# Designing a minibinder against a zinicin-like metallopeptidase

The target was a zinicin-like metallopeptidase from Sediminivirga luteola, or possibly one domain of it. Its binding site combined a long, proline-rich loop with neighboring strand residues and one face of a helix.

Target sequence: MNDARRLRRDRRGRGLRGPLLDSVHPAARRRELVFERNYAGQLRALRRRHPELEAVRFGLQRVPVFPAGEDLPLGRVLPASEASPAHIVLFRRPIETRAQDSRELPEIIGEVLRQQVALLLGIDEDEV

Starting minibinder, 84 residues: MSLLEEAIELQKFLEEALKNDPEMKEEREKVYYYKAILEFIQEGGGEDNGEGYAKNPEKRDEALRPMIEVLKRIKERLEERLNQ

On the target, the loop ran from R62 through F66 to P73, the strands supplied Q61 and F91, and the helix presented R93, P94 and T97. The binder faced this site with helices 2 and 3 and the loop connecting them.

All structures and outcomes here were computed predictions and may not reflect real binding. In each round, a script mutated the working design, meaning the best binder so far. Residues belong to the binder unless marked as the target's.

## Helix 2 and the connecting loop

Round 1 combined E29→L, Y33→R, F40→Y and N49→I. E29 had grazed target R98, while Y33 lay against target L72, P73, L74 and P94 and hydrogen-bonded to the P73 backbone. F40 rested on target R62 and V63, and N49 hydrogen-bonded to target Q61. In predicted binding, the working design held a large advantage over this variant. The variant could not be placed reliably on the target, and no single mutation could be blamed.

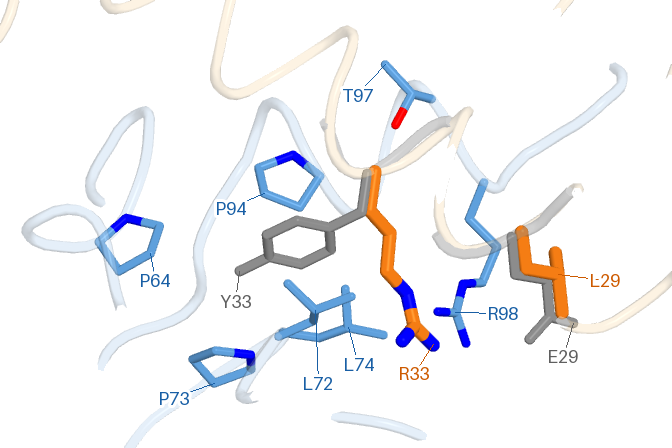
Y33→R and E29→L near target L72, P73, P94 and R98, with old side chains in gray, new ones in orange and target residues in blue. Each close-up shows one of several predicted models, with close polar atoms joined by dashes; the text goes by what most predictions agree on, which may be fewer bonds.

Round 2 made A54→S at a loop position with no lasting target contact. Basically, the mutation pushed predicted binding downward. Serine made no stable contact either, so the contacts did not explain the loss.

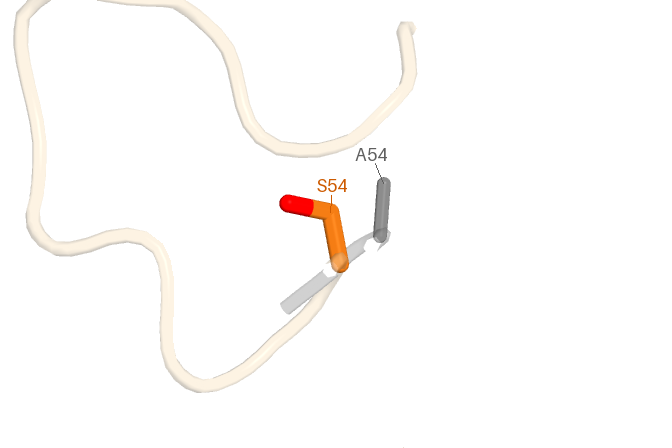
A54→S, with no target residue close enough to be drawn.

Round 3 tried N49→H, replacing the amide that lay against target Q61 and hydrogen-bonded to it. With histidine introduced, the computed affinity fell sharply. No dependable binding arrangement emerged, perhaps because the larger ring could not reproduce the fit of asparagine.

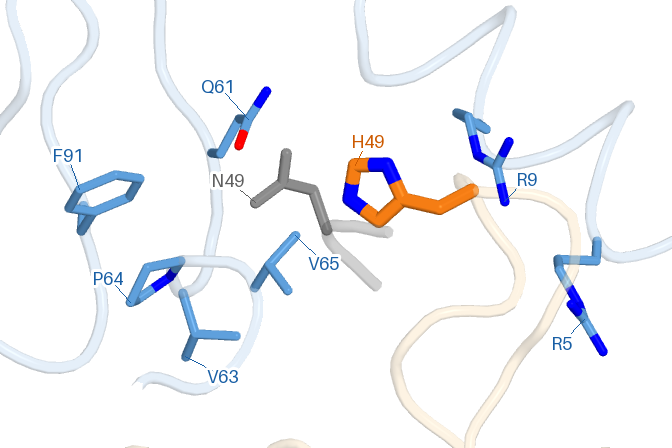
N49→H near target Q61, V63, V65 and F91.

Round 4 changed the same partner of target Q61 through N49→I. The complex was predicted to be far looser than with the working design. Again the binder had no clear placement. Since both a polar ring and a branched hydrocarbon fared badly, this loop position probably depended on a compact hydrogen-bonding side chain at this stage.

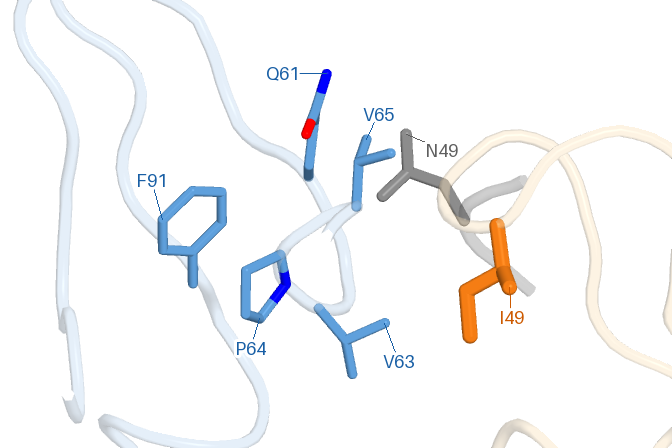
N49→I near target Q61, P64, V65 and F91.

Round 5 introduced F40→D in helix 2, where the phenyl ring had leaned on target R62 and V63. The mutation seemed to enhance modelled affinity, and it was carried forward. D40 formed a salt bridge with target R62 and still touched V63, while the binder shifted and I37 met target P64. A carboxylate likely suited the positively charged arginine better than a bulky, uncharged ring had.

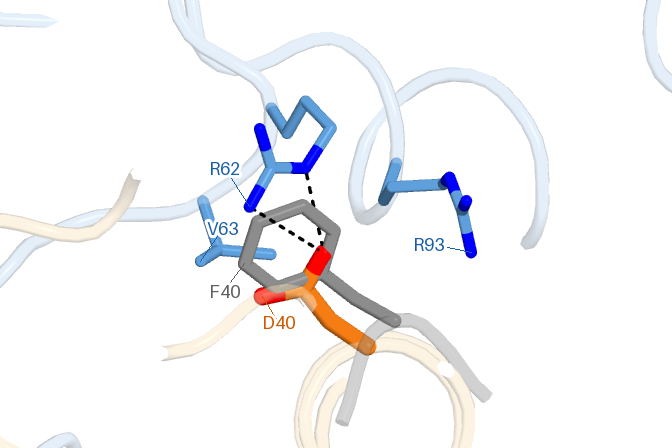
F40→D beside target R62, V63 and R93.

Round 6 made D48→E, lengthening an acidic loop residue that had no persistent target contact. Against the working design, the predicted advantage went to the variant, and E48 was kept. It found no regular partner either, but the binder moved, bringing Y32 against target T97 and breaking a salt bridge between E43 and target R93. The benefit may have been indirect, through the shape of the loop.

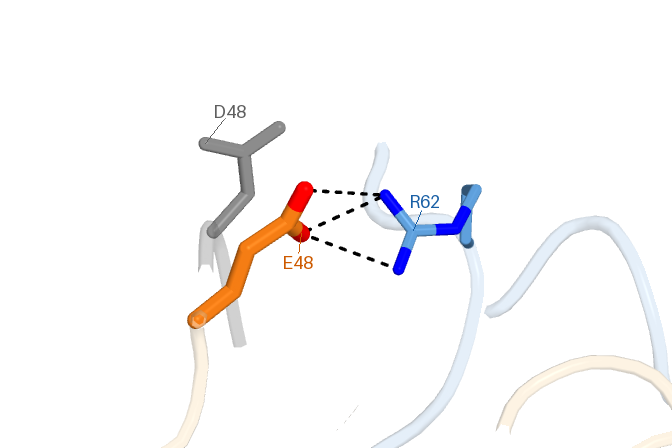
D48→E near target R62.

Round 7 combined E48→I, Y53→Q, A63→S and L64→T. Y53 and A63 had both rested against target F66, with Y53 also hydrogen-bonding to its backbone, while E48 and L64 had no lasting contacts. Together, the mutations pushed predicted binding steeply downward. None of the new residues engaged the target steadily. The binder shifted, and although A36 reached target T97, contacts made by E29, Y32 and Y34 were lost. Uncovering the hydrophobic ring of target F66 was a plausible cause, though no mutation was isolated.

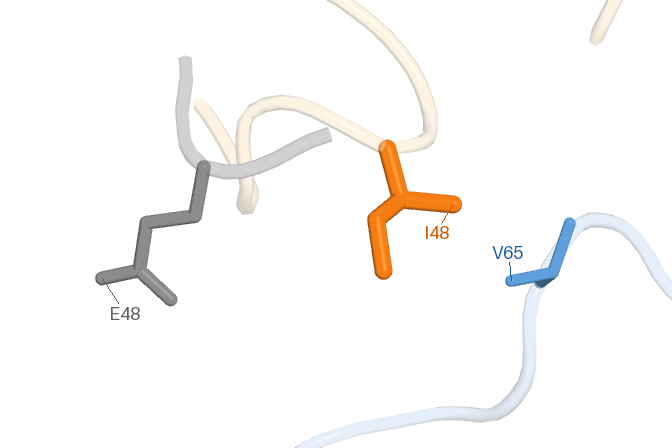
E48→I near target V65.

## Around the target's helix

Round 8 made A36→L, enlarging a small side chain that sat against target R93 and P94. With leucine in place, the expected affinity fell. L36 kept those neighbors and reached target T97, but the binder shifted. Y33, E43 and Y53 gained contacts, while E29 lost its salt bridge to target R98, Y32 its backbone hydrogen bond to target T97, and Y33 its contact with target L74. In this setting, accommodating leucine apparently cost more than it returned.

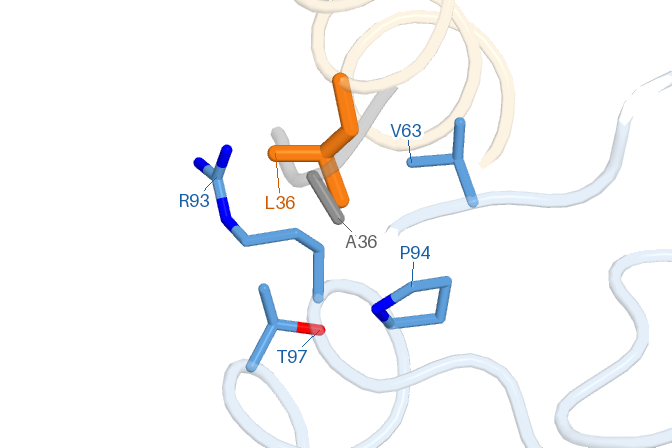
A36→L beside target V63, R93, P94 and T97.

Round 9 tested Y33→I. The tyrosine had spanned target L72, P73 and L74 in the loop and P94 in the helix, with a hydrogen bond to the P73 backbone. The resulting complex was predicted to be much looser. No trustworthy arrangement was found, probably because isoleucine lacked both the reach of the flat ring and its hydrogen-bonding hydroxyl.

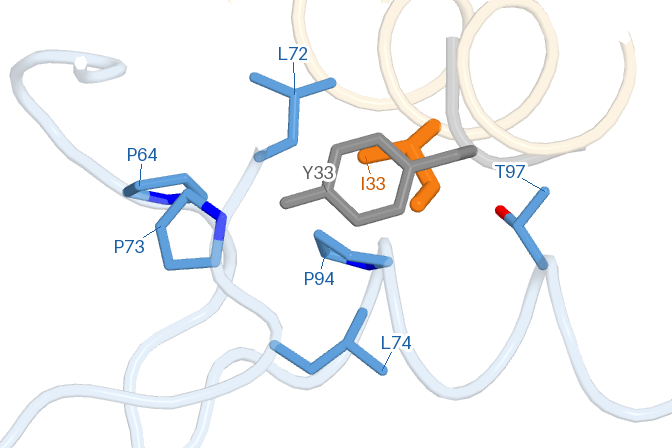
Y33→I among target L72, P73, L74 and P94.

Round 10 made Y32→V at a residue that met target T97 through both packing and a backbone hydrogen bond. The mutation appeared to diminish computed affinity. Valine only brushed target T97. As the binder moved, E43 paired with target R93, but E29 lost its salt bridge to target R98 and Y53 its hydrogen bond to target F66. The shorter side chain may have given less support against the target's helix.

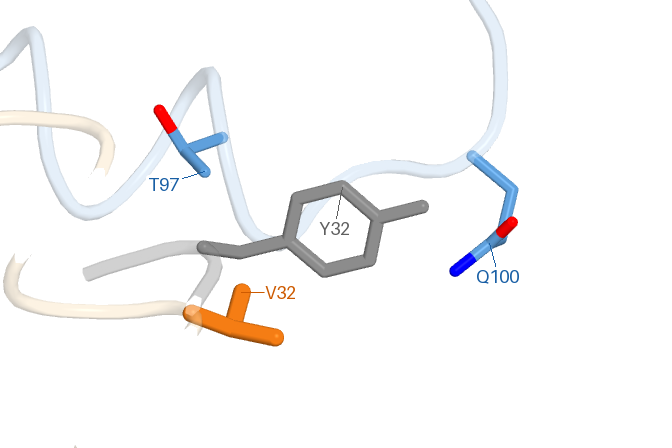
Y32→V near target T97 and Q100.

## Along the target's long loop

Round 11 introduced K59→G in helix 3, where lysine had no consistent target contact. In predicted binding, the working design had the advantage. Glycine made no regular contact either, yet the binder shifted. Because glycine makes a backbone more flexible, it may have destabilized the helix.

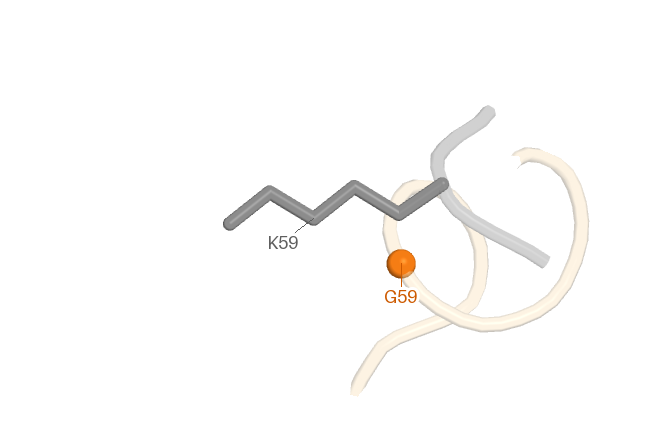
K59→G, with no target residue near enough to appear.

Round 12 made K30→H in helix 2, replacing a lysine that lay along target L72. This drove modelled binding sharply downward. Histidine held no stable contact, and the repositioned binder lost the Y32 backbone hydrogen bond to target T97. In this background, the shorter, stiffer side chain seemed unable to replace the packing of lysine's hydrocarbon stem.

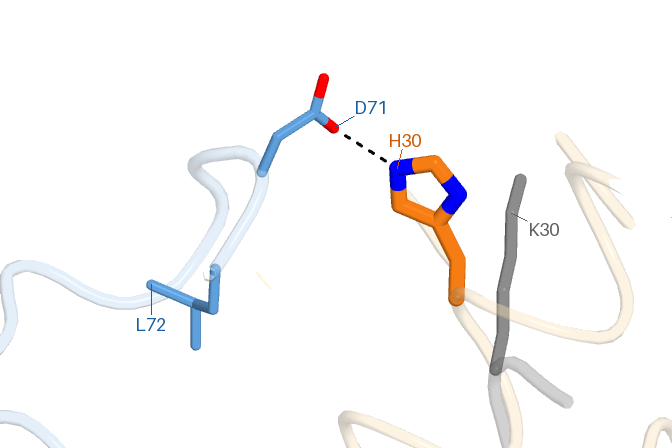
K30→H near target D71 and L72.

Round 13 tried Y34→V at another residue resting on target L72. With valine introduced, predicted affinity dropped. V34 no longer engaged the target. In the shifted complex, E43 paired with target R93 and M67 met target P67, but Y32 and Y53 lost their hydrogen bonds. The larger ring had probably helped to hold the binder's orientation.

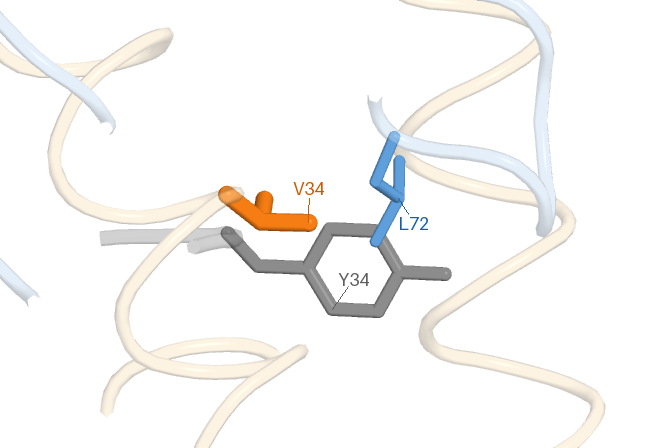
Y34→V near target L72.

Round 14 combined K30→H, A36→L, P66→N and E76→K. K30 had touched target L72, and A36 target R93 and P94, while P66 and E76 in helix 3 had no steady partners. The complex was predicted to be tighter than with the working design, and all four mutations were carried forward.

H30 now lay against target E70 and L72, L36 met target R93 and P94, and N66 hydrogen-bonded to the backbone of target G69. The binder settled differently, with Y33 reaching target P64, I37 meeting target P67, and E43 pairing with target R62. It gave up the Y32 backbone hydrogen bond, the Y33 contact with target L74 and the Y34 contact with target L72. Because K30→H and A36→L had each been unfavorable alone, their effects evidently depended on context. Removing a proline may have relaxed helix 3, but neither P66→N nor E76→K was tested separately.

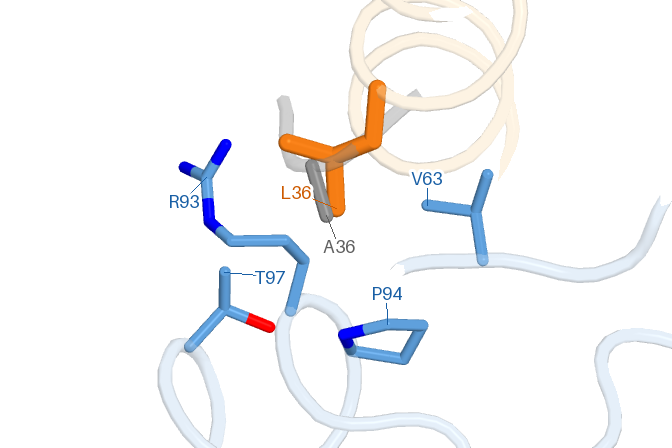
A36→L among target V63, R93, P94 and T97.

Round 15 repeated A54→S in the new working design, where alanine still had no lasting target contact. The mutation seemed to leave predicted affinity about intact, and it was not kept. Serine again found no partner, so the contacts left the difference from round 2 unexplained.

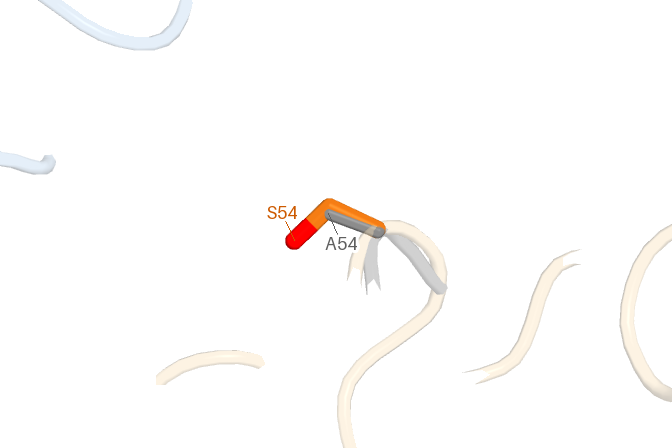
A54→S, with no target residue within drawing distance.

Round 16 repeated K59→G, with the lysine now resting against target F66. The advantage in computed binding went to the working design. Glycine scarcely reached that ring, and the salt bridge from E43 to target R62 disappeared. Lost packing may have contributed, but added helix flexibility would account for both glycine results.

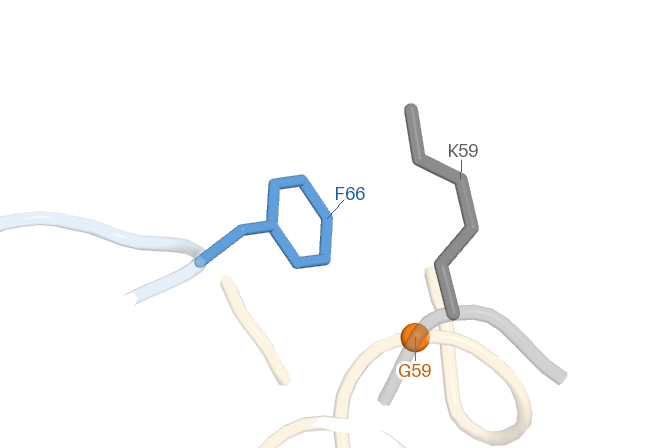
K59→G beside target F66.

Round 17 combined Y33→F, E48→A, G52→Q and R73→F. Y33 had nestled among target P64, L72, P73 and P94, hydrogen-bonding to the P73 backbone. E48 skimmed target Q61, G52 skimmed target F66, and R73 formed a salt bridge with target E70. The set pushed expected binding far downward. The binder's position became uncertain. Loss of the tyrosine hydroxyl or of the charge pair could have mattered, but neither was separated from the loop mutations.

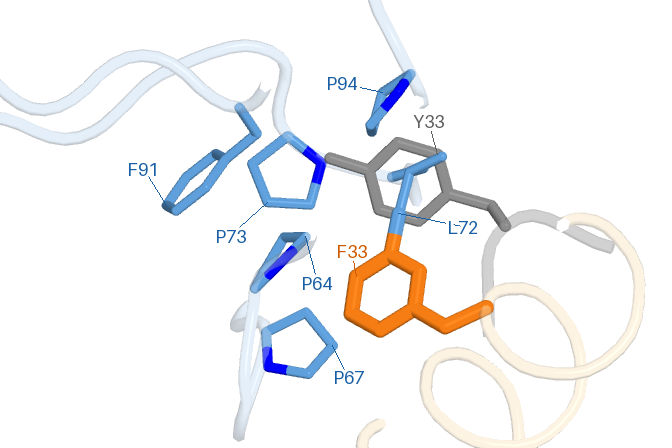
Y33→F among target P64, L72, P73 and P94.

Round 18 made Y33→S, L36→V, Y53→V and R73→A. Y33 and R73 had the contacts just described, L36 touched target R93 and P94, and Y53 covered target V65 and F66 while hydrogen-bonding to the F66 backbone. With these mutations introduced, modelled affinity fell steeply. No convincing complex emerged. Every replacement was smaller, so the set probably removed packing and polar contacts across the interface.

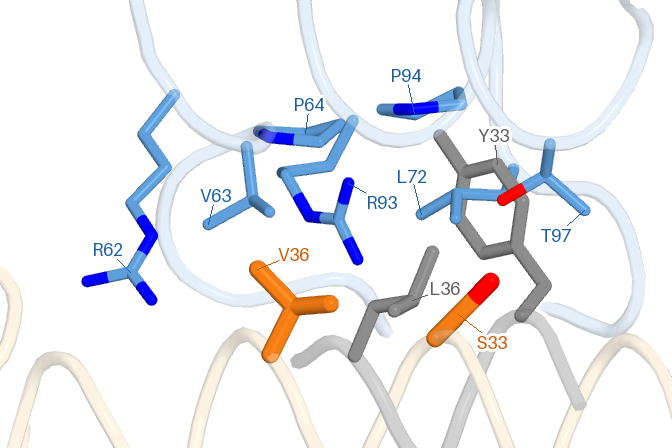
Y33→S and L36→V near target P64, L72, R93 and P94.

Round 19 combined K12→E, H30→Y, K59→A and A63→S. K12 in helix 1 had no stable target contact, H30 touched target E70 and L72, K59 met target F66, and A63 sat against target F66 and P67. The complex was predicted to be far looser than with the working design. The variant could not be positioned with confidence. Disturbed packing around target F66 was one possible cause, as in round 7, which also included A63→S, but the individual effects remained unknown.

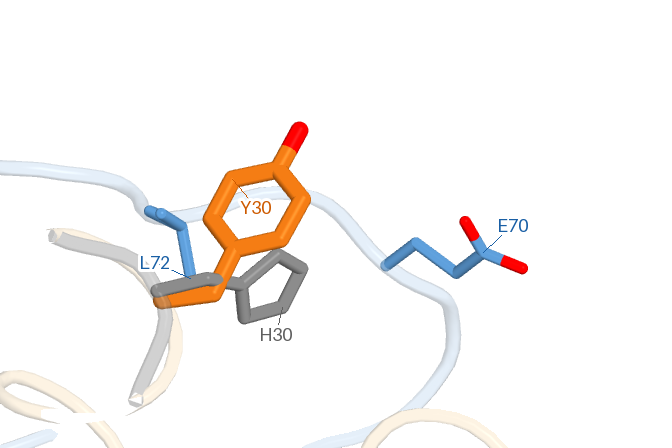
H30→Y near target E70 and L72.

## The interface as a whole

The best design came from round 14 and carried K30→H, A36→L, F40→D, D48→E, P66→N and E76→K. Its predicted binding was far better than that of the starting design, and its interface was modelled with confidence.

Final sequence: MSLLEEAIELQKFLEEALKNDPEMKEEREHVYYYKLILEDIQEGGGEENGEGYAKNPEKRDEALRNMIEVLKRIKKRLEERLNQ

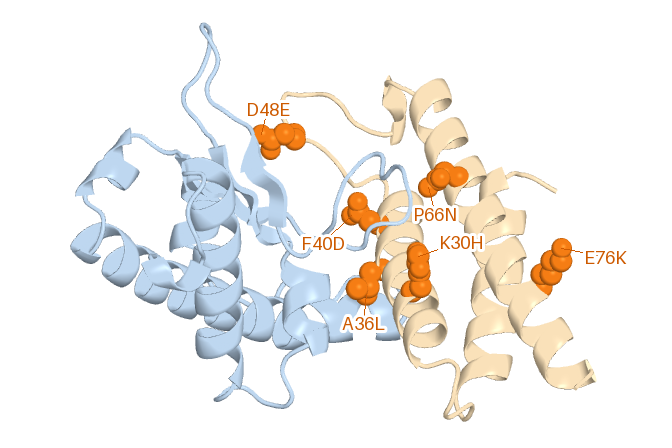
The final complex, with the target in pale blue, the binder in pale orange and side chains that differ from the start as orange spheres.

The predictions favored a binder whose helix 2 spanned the target's loop and helix. Tyrosine at 33 supplied both an aromatic surface and a hydrogen bond to the backbone of target P73. Every variant lacking it fared much worse, although only isoleucine was tested alone. Around it, Y32 offered a large ring to target T97, and hydrophobic L36 and I37 met target P94 and P67, respectively. Target F66 was enclosed by aromatic Y53, N56, the long side chain of K59 and small A63.

The favored design also matched the target's charges, with acidic D40 and E43 at target R62 and basic R73 at target E70. H30 and V70 lay against that same glutamate, and N66 bonded to the backbone of target G69. Of these polar contacts, only D40 was shown to help through a single mutation. H30 and L36 were favored only as part of the set that included N66 and K76.

The predictions argued against shrinking the tyrosines at 32, 33 and 34 or placing glycine at 59, and less directly against stripping the side chains around target F66. They also preferred glutamate to aspartate at 48, and asparagine to histidine or isoleucine at 49, even though neither loop position held a steady contact in the final complex.